The starting design is an antibody Fv, with a heavy chain (HC) and a light chain (LC), modelled against the sulfur carrier protein ThiS from Oceanospirillaceae.

Target sequence: MRLIINGEPYECRVYPGSLLALLQQLGFLSDDATAFSMRFVVALNQHIISSSRYASTALQEDDCIDVLSVITGG

Starting design: VH: QVQLVQSGAEVKKPGASVKVSCKASGYTSTKNWIHWVRQAPGQGLEWIGKIYPLVDEEHFNQKFEDRATLTVDRSTSTVYMELSSLRSEDTAVYYCAKQKIIALDYWGQGTTVTVSS VL: DIQMTQSPSSLSASVGDRVTITCRTSGNAYFLLAWYQQKPGKAPKLLIYNADTLADAVPSRFSGSGSGTDYTLTISSLQPEDFATYYCQHQSGSPFTFGGGTKVEIK

A model of the two together, with the target as the first chain:
């Protein structure tokens, strides 16, 4: 699966079943997902996805994922 | 060309702290994990932790979680690793490294930290 | 935490030999495994990522294979410059884990 992560191409070796699985694969979240960060938010195709929906958010080819600072758009 | 340039060697006494710098160039440093890995004399590689500079997300090996601090100066593209309460077993070469996908594709030259009484 | 067991811990081989190094993981690594070469006094260098993908500018005599809990680095024809220590590495989620290393000595 090809994705765009923070504006750069990313080719997944293991097909992630959800945004949660992708964030774990990228190293942003632990495998047990019990410790999530308050430092970033995630946008999927320019729409903010709340952390409660990471596990239920499916991914498609060429989806754009942006990891953004909570404090500023800096 | 991608480069990670680390600060120079340090000699410290037990109980002190050390702060090692890692200056990144040749890529978009804020959008890549920077890892810290150490190697004691004659030993293997030991992962300390990582930081994603864009958002200051930090993860640590539990062994170091209460003694290690990672910080970023985005204006200079520099990441810092601070290790406190130093002991003789902290004598090692400390590396910073850039993550690509799941692997560390570029490494700094290493910083030797010697802890002796 | 996934534990990594490399074998052998050291080996001696001649120039031209086929060398095989193994890395066993305590749980399924799902191909999220990398191999590094380290020469004395130098930083590690990435050889293989995603279990079998050759990193840029790495000679084609290096190859990776494996799945599940068993992964292998192969040097098809050992060269004098391949005298080094080799490490496997895994990341699943946030923790990074290195194998104990394999020292390759050339006779």
């Amino acid at each position: 699966m090809r994705l765009i992560i923070n504006g750069e191409p990313y080719e997944c070796r293991v097909y992630p079943g959800s945004l949660l699985a992708l964030l774990q694969q990228l190293g942003f979240l632990s495998d047990d997902a019990t410790a999530f960060s308050m430092r970033f938010v995630v946008a999927l195709n320019q729409h903010i996805i709340s952390s409660s929906r990471y596990a239920s958010t499916a991914l498609q080819e060429d989806d754009c994922i942006d990891v953004l600072s909570v404090i500023t758009g800096g | 060309q991608v480069q990670l340039v680390q600060s120079g060697a340090e000699v410290k006494k037990p109980g002190a702290s050390v702060k090692v710098s890692c200056k990144a160039s040749g890529y978009t440093s804020t959008k890549n994990w920077i890892h810290w890995v150490r190697q004691a004399p004659g030993q293997g590689l030991e992962w300390i932790g990582k930081i994603y500079p864009l958002v200051d997300e930090e993860h640590f090996n539990q062994k170091f979680e209460d003694r290690a601090t990672l910080t970023v100066d985005r204006s200079t593209s520099t990441v810092y690793m601070e290790l406190s309460s130093l002991r003789s077993e902290d004598t090692a070469v400390y590396y910073c490294a850039k993550q690509k996908i799941i692997a560390l594709d570029y490494w700094g030259q290493g910083t030797t930290v010697t802890v002796s009484s | 935490d996934i534990q990594m067991t490399q074998s052998p811990s050291s080996l001696s081989a001649s120039v031209g030999d086929r060398v095989t190094i193994t890395c066993r993981t305590s749980g399924n690594a799902y191909f999220l495994l990398a191999w590094y070469q380290q020469k004395p006094g130098k930083a590690p260098k990435l050889l293989i990522y995603n279990a079998d993908t050759l990193a840029d500018a790495v000679p084609s005599r290096f190859s990776g294979s494996g799945s599940g809990t068993d992964y292998t680095l192969t040097i098809s024809s050992l060269q004098p410059e391949d005298f080094a220590t080799y490490y496997c590495q895994h990341q699943s989620g946030s923790p990074f884990t290195f194998g104990g290393g394999t020292k390759v000595e050339i006779k």

Numbering runs sequentially along each chain, and residues without an HC or LC prefix belong to the target. HC Trp33, HC Lys50, HC Tyr52 and HC His59 gather around Leu26, Gly27 and Phe28, where a target helix gives way to a loop. CDR-H2 also reaches Ser37, Arg39, Phe40 and the strand from Val67 to Ser69. CDR-H3 rests on Tyr10, while the LC meets Arg13, Gln24 and Asp31.

Every structure and every verdict on binding here comes from calculation, with no experiment behind it. Each round mutates the incumbent, the best design so far, and is compared with it.

## Round 1: HC Gln99

What happens when HC Gln99, in CDR-H3, is mutated to Tyr? Predicted affinity decreases sharply. The glutamine only grazes Leu26, and the tyrosine variant has no reliable pose. A rigid aromatic ring may be too bulky this close to the end of the target helix.

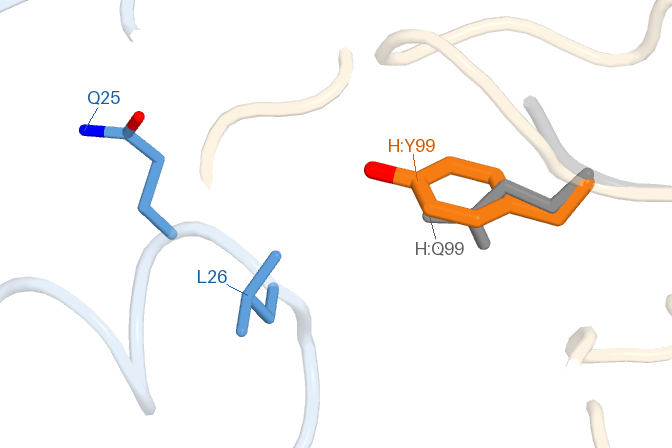
HC Gln99 to Tyr is overlaid on the earlier pose near Gln25 and Leu26, with the old side chain gray, the new one orange and target residues blue. In every panel, a dashed line is a polar contact in that particular model; only those that persist from model to model count as bonds in the text.

## Round 2: HC Asp56 and HC Ile101

How does the design fare with HC Asp56 to Asn and HC Ile101 to Phe? It comes out far behind in the prediction. In the incumbent, HC Asp56 hydrogen-bonds to Arg39 through its backbone, and HC Ile101 lies against Tyr10. The variant cannot be placed with confidence, and either the lost charge or the added bulk could be responsible.

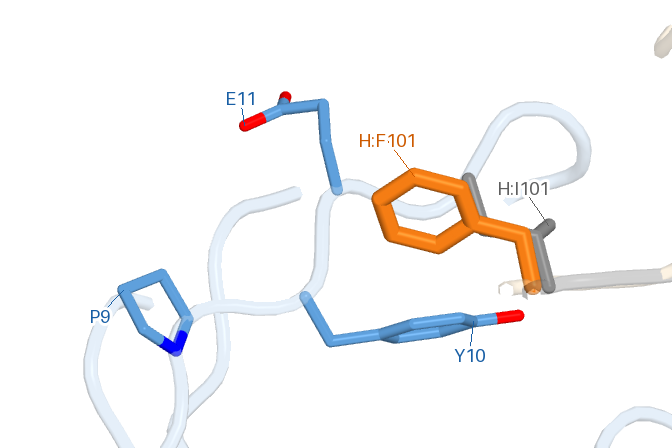
HC Ile101 to Phe is overlaid on the earlier pose beside Pro9, Tyr10 and Glu11.

## Round 3: HC Trp33

What follows from HC Trp33 to Glu, in CDR-H1? The calculation strongly disfavors it. Tryptophan hydrogen-bonds to the Leu26 backbone while covering Gly27 and Phe28. Glutamate offers neither the ring NH donor nor the broad nonpolar face, which probably explains why no convincing complex emerges.

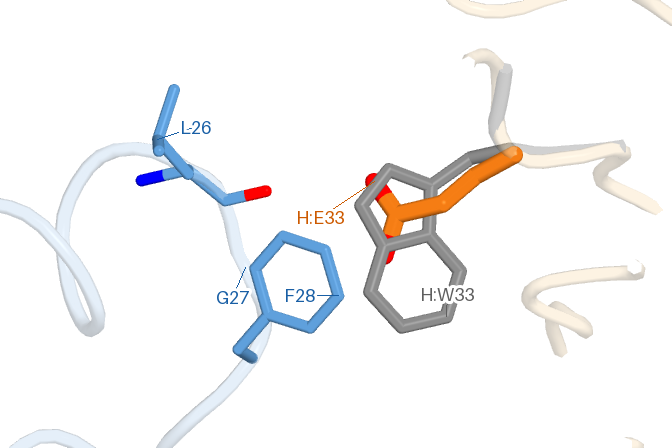
HC Trp33 to Glu is overlaid on the earlier pose beside Leu26, Gly27 and Phe28.

## Round 4: HC Glu58 and LC Ser92

What do HC Glu58 to Leu and LC Ser92 to Ala do together? Predicted affinity decreases steeply. The glutamate forms a salt bridge with Arg39, and the serine, in CDR-L3, hydrogen-bonds to Asp31. Nonpolar side chains can supply neither interaction, and the pose becomes uncertain, though the two effects cannot be separated.

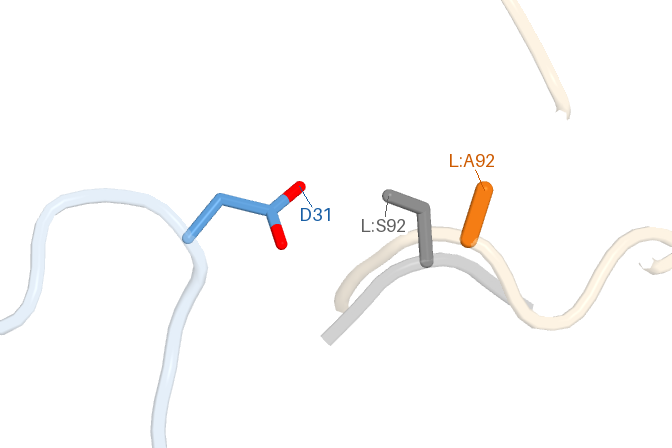
LC Ser92 to Ala is overlaid on the earlier pose next to Asp31.

## Round 5: HC Tyr52 and LC Asp52

Where do HC Tyr52 to His and LC Asp52 to Glu leave the design? They put it far behind in the prediction. The tyrosine hydrogen-bonds to Asn6 and leans on Phe28, while the aspartate, in CDR-L2, pairs with Arg13. Histidine is shorter and glutamate longer than what each replaces, so either might misplace a polar group. With no dependable pose, that remains a guess.

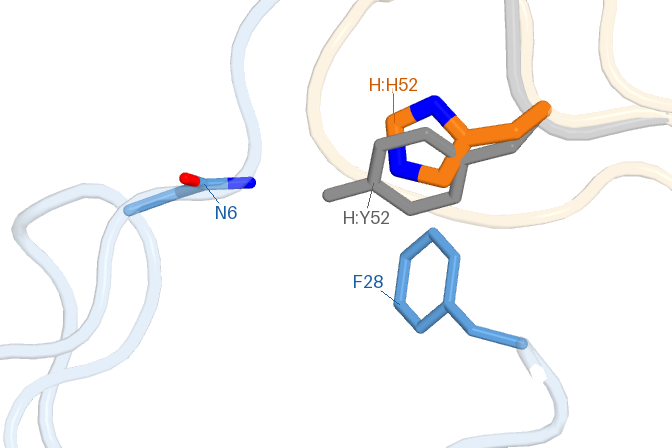
HC Tyr52 to His is overlaid on the earlier pose with Asn6 and Phe28.

## Round 6: HC Lys50

What is the effect of HC Lys50 to Glu, in CDR-H2? This charge reversal is heavily disfavored by the calculation. Lysine hydrogen-bonds to the Gly27 backbone, presumably at its carbonyl oxygen. A carboxylate cannot donate that bond and would tend to repel the oxygen, and the variant finds no trustworthy pose.

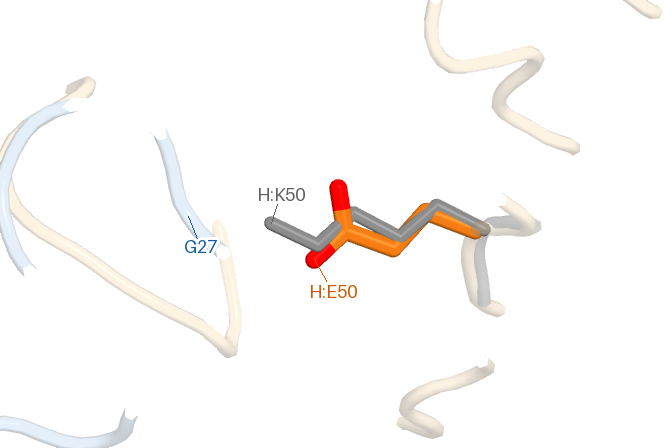
HC Lys50 to Glu is overlaid on the earlier pose next to Gly27.

## Round 7: HC Lys50 and LC Asp52

And HC Lys50 to Tyr, combined with LC Asp52 to His? Predicted affinity decreases by a wide margin, and the placement is unreliable. The mutations remove the amine that bonds to Gly27 and the negative charge facing Arg13. Tyrosine can donate a hydrogen bond, but from a very different shape. Neither mutation can be blamed individually.

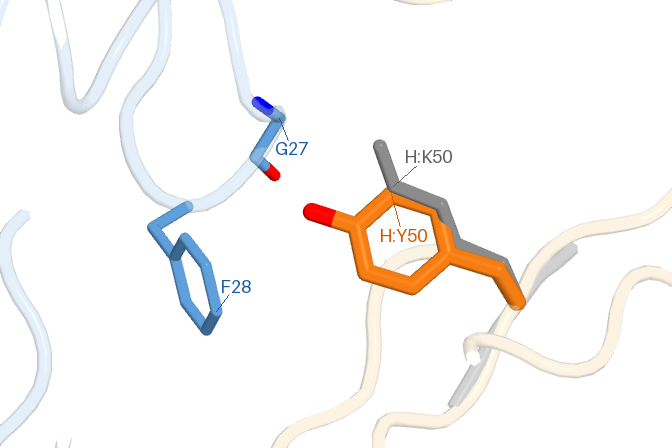
HC Lys50 to Tyr is overlaid on the earlier pose beside Gly27 and Phe28.

## Round 8: LC Phe31

How does LC Phe31 to Leu, in CDR-L1, compare? It comes out well behind in the prediction. The phenylalanine lies against Arg13, whereas the leucine variant yields no credible pose. An aromatic face suits arginine's flat, charged end, so hydrophobicity alone may be insufficient here.

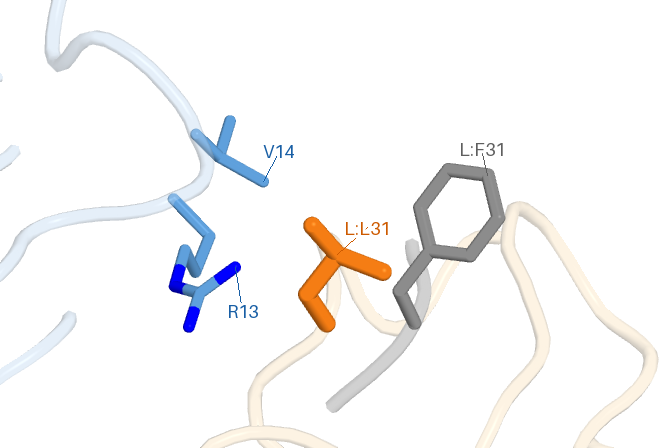
LC Phe31 to Leu is shown with Arg13 and Val14.

## Round 9: HC Asp56 and HC Ile101

What about HC Asp56 to Arg with HC Ile101 to Leu? The pair is strongly disfavored by the calculation. One mutation puts a positive charge near Arg39, and the other shifts the branch point of the side chain resting on Tyr10. Repulsion and poor fit are both plausible, and the modelled complex is too uncertain to decide between them.

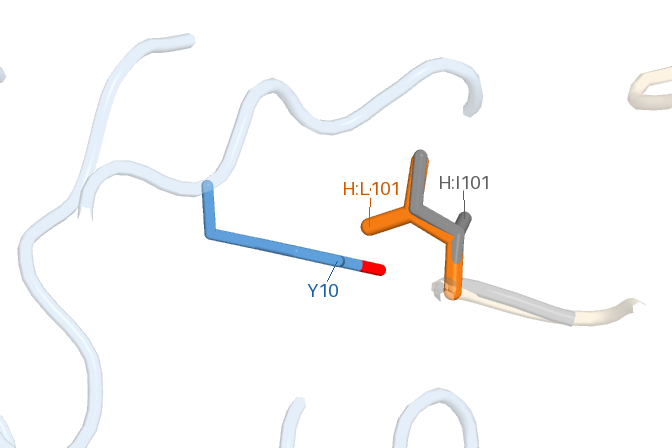
HC Ile101 to Leu is overlaid on the earlier pose against Tyr10.

## Round 10: HC Lys100 and HC Ile101

What comes of HC Lys100 to Ser and HC Ile101 to Val, neighbors in CDR-H3? Predicted affinity increases greatly, and this variant becomes the incumbent. Neither lysine nor serine touches the target consistently, and valine keeps isoleucine's contact with Tyr10.

The gains appear in CDR-H2: HC Lys50 now packs against Gly27, HC Val55 makes a backbone hydrogen bond to Arg39, and HC Glu57 lies along that same arginine. A trimmer CDR-H3 may let the Fv settle more snugly, but the credit belongs to the pair.

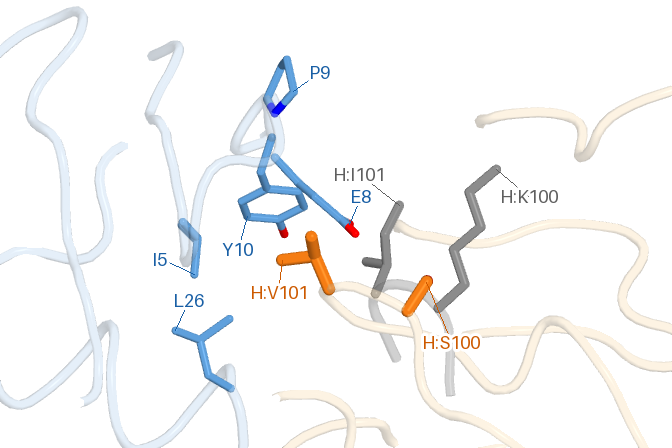
HC Lys100 to Ser and HC Ile101 to Val are shown with Ile5, Glu8, Pro9, Tyr10 and Leu26.

## Round 11: HC Tyr52

How does the new incumbent respond to HC Tyr52 to Arg? Predicted affinity decreases drastically, and no firm pose is found. Tyrosine combines a hydrogen bond to Asn6 with a ring against Phe28. Arginine can also donate hydrogen bonds, but its flexible, charged side chain is probably a poor substitute on this partly nonpolar surface.

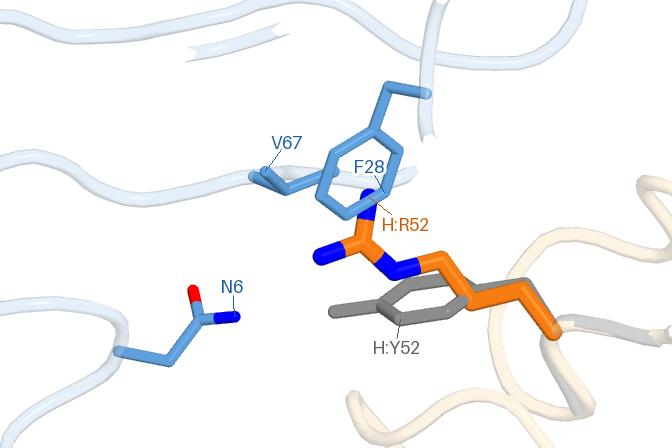
HC Tyr52 to Arg is overlaid on the earlier pose among Asn6, Phe28 and Val67.

## Round 12: HC Tyr52 and LC Asn50

What results from HC Tyr52 to Leu alongside LC Asn50 to Pro? The design lands far behind in the prediction, without a dependable pose. Leucine has no hydroxyl for Asn6. The asparagine only brushes Tyr10, Glu11 and Arg13, but proline could distort the CDR-L2 backbone, so either mutation may contribute.

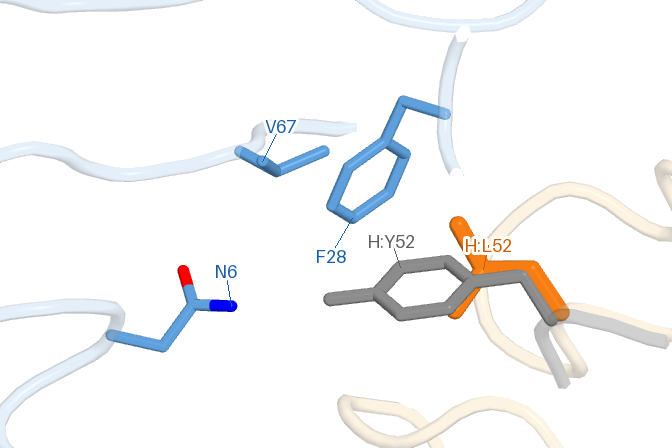
HC Tyr52 to Leu is overlaid on the earlier pose among Asn6, Phe28 and Val67.

## Round 13: HC Val101

What does HC Val101 to Phe do by itself? The calculation disfavors it by a large margin. Valine sits against Tyr10, while the phenylalanine variant cannot be positioned reliably. Unlike round 2, this round isolates the ring, and it suggests that space beside the target strand is limited.

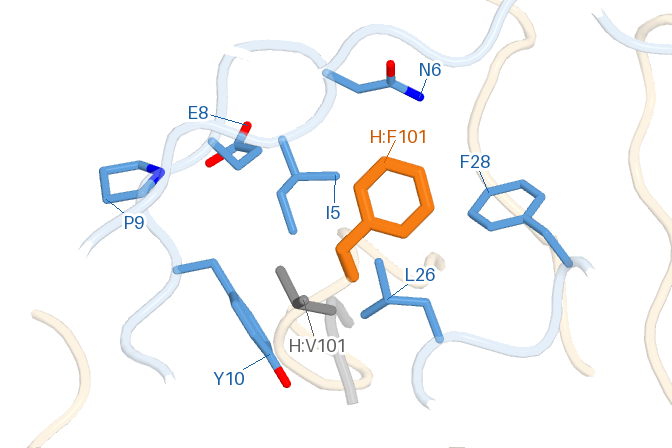
HC Val101 to Phe is shown with nearby target residues including Glu8, Tyr10, Leu26 and Phe28.

## Round 14: HC Ala103

How does HC Ala103 to Arg, further along CDR-H3, turn out? It is favored by the calculation and is carried forward. Alanine makes no lasting contact, whereas arginine reaches Glu8 and forms a salt bridge, the likely source of the gain. HC Val101 now touches Glu8 too, and HC Lys31 gains a hydrogen bond to the Val67 backbone.

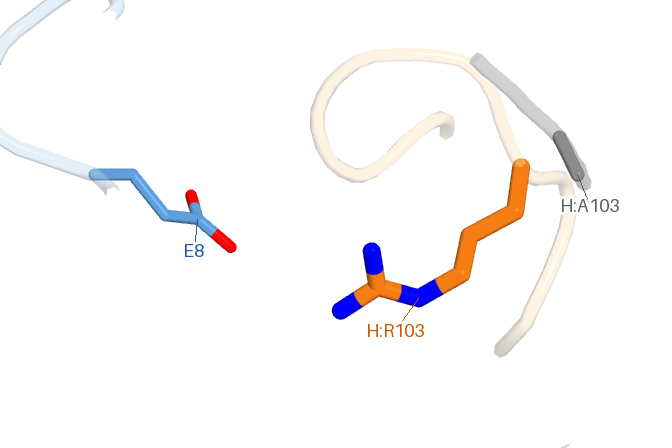
HC Ala103 to Arg is shown with Glu8.

## Round 15: LC Gly93

Where does LC Gly93 to Thr, in CDR-L3, land? Predicted affinity is essentially unchanged, so the incumbent stays. In this comparison glycine only skims Gln24 and Gly27, and threonine only skims Asp31. Trading marginal contacts seems to matter little.

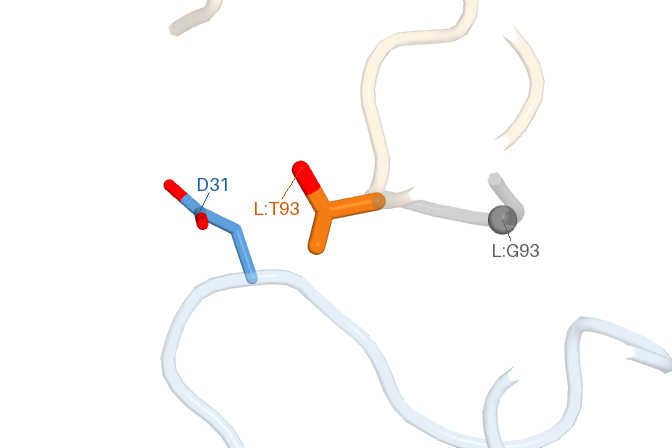
LC Gly93 to Thr is shown near Asp31, with the old binder overlaid on the new pose.

## Round 16: LC Leu32

What happens with LC Leu32 to Ala, in CDR-L1? It comes out ahead in the prediction and becomes the incumbent. Leucine packs against Gln25, which alanine hardly reaches, and LC Phe31 loses a contact with Val14.

In exchange, HC Ile102 settles against Gln25, LC Tyr30 meets Tyr15, and LC Asn50 gains a backbone hydrogen bond to Arg13. Removing bulk apparently lets the surrounding loops fit better, so even a side chain that touches the target can be worth shortening.

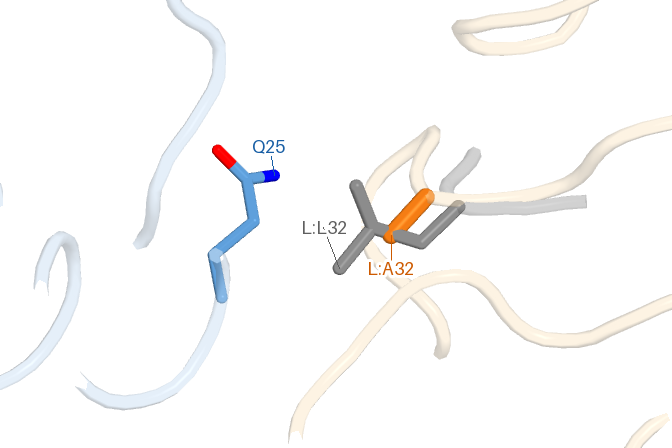
LC Leu32 to Ala is shown beside Gln25.

## Round 17: HC Glu57

What is the outcome of HC Glu57 to Asp, in CDR-H2? Predicted affinity decreases. Glutamate hydrogen-bonds to Ser37, forms a salt bridge with Arg39, and lies against Arg39 and Phe40. Aspartate has the same charge but, being a methylene shorter, scarcely reaches these residues.

HC His59 also loses its hold on Gly27 and Phe28, and a backbone hydrogen bond gained between HC Asp56 and Arg39 does not compensate. Length appears to matter here, so the glutamate stays.

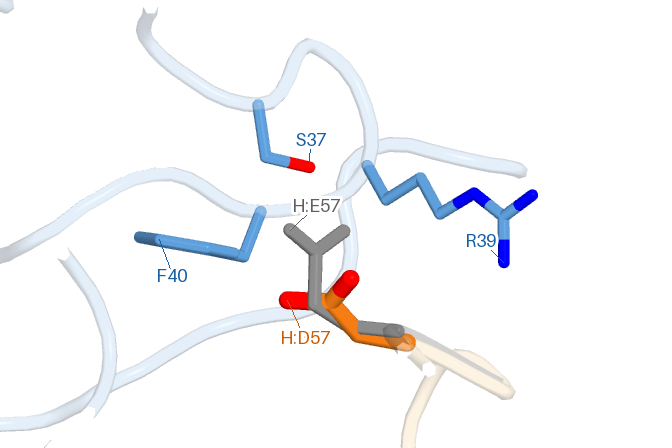
HC Glu57 to Asp is shown with Ser37, Arg39 and Phe40.

## Round 18: LC Tyr30

What does LC Tyr30 to Ser, in CDR-L1, bring? It comes out about level in the prediction, and the incumbent is retained. Tyrosine spreads across Arg13, Val14 and Tyr15, while serine just grazes Arg13. The contacts do not explain why losing that packing costs so little.

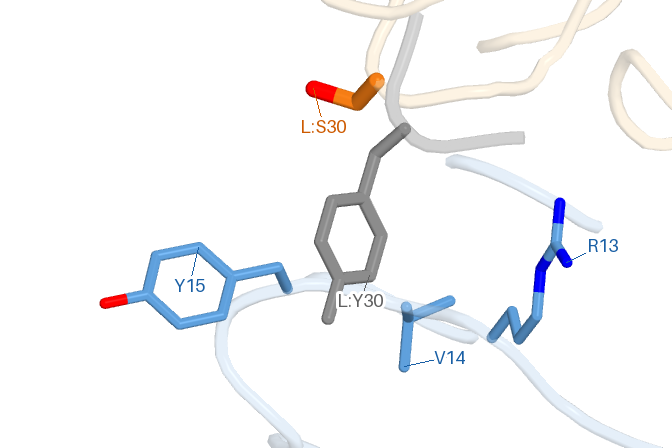
LC Tyr30 to Ser is shown with Arg13, Val14 and Tyr15.

## The final design

The best design is the incumbent from round 16, carrying HC Lys100 to Ser, HC Ile101 to Val, HC Ala103 to Arg and LC Leu32 to Ala. It comes out far ahead of the start in the prediction, with a confidently modelled interface.

Final design: VH: QVQLVQSGAEVKKPGASVKVSCKASGYTSTKNWIHWVRQAPGQGLEWIGKIYPLVDEEHFNQKFEDRATLTVDRSTSTVYMELSSLRSEDTAVYYCAKQSVIRLDYWGQGTTVTVSS VL: DIQMTQSPSSLSASVGDRVTITCRTSGNAYFALAWYQQKPGKAPKLLIYNADTLADAVPSRFSGSGSGTDYTLTISSLQPEDFATYYCQHQSGSPFTFGGGTKVEIK

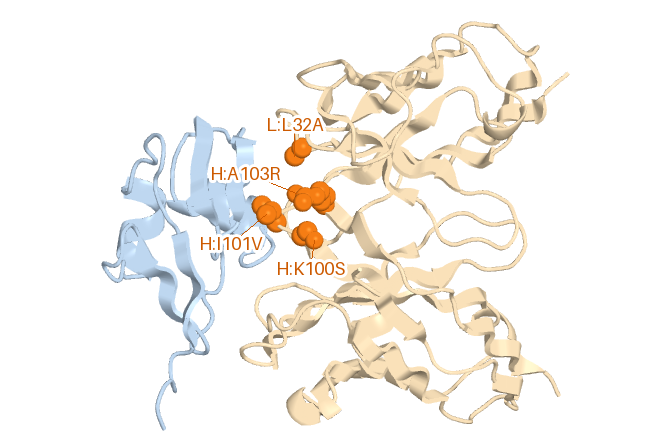
The whole final complex shows the target in pale blue and the binder in pale orange, with side chains that differ from the start as orange spheres.

## What ThiS wants from a binder

Around Leu26 to Phe28, the predictions favor aromatic surface combined with hydrogen-bond donors: HC Trp33, HC Lys50 and HC Tyr52, the last also bonding to Asn6. HC His59 and HC Gln99 add bonds to the target backbone, while HC Leu54 and HC Val55 provide nonpolar packing along the Val67 to Ser69 strand.

The target's charges are best met, in these calculations, by partners of suitable reach and shape: glutamate at HC 57 for Arg39, arginine at HC 103 for Glu8, and an aromatic ring at LC 31 for Arg13. LC Asp52 also pairs with Arg13, although it is never mutated alone.

Elsewhere, the predictions favor compact side chains: serine and valine together at HC 100 and 101, and alanine at LC 32. LC 30 and LC 93 tolerate the substitutions tried. The changes to avoid are bulky rings at HC 99 or 101, acids at HC 33 or 50, a shorter acid at HC 57, and giving up the aromatic side chains at HC 52 and LC 31.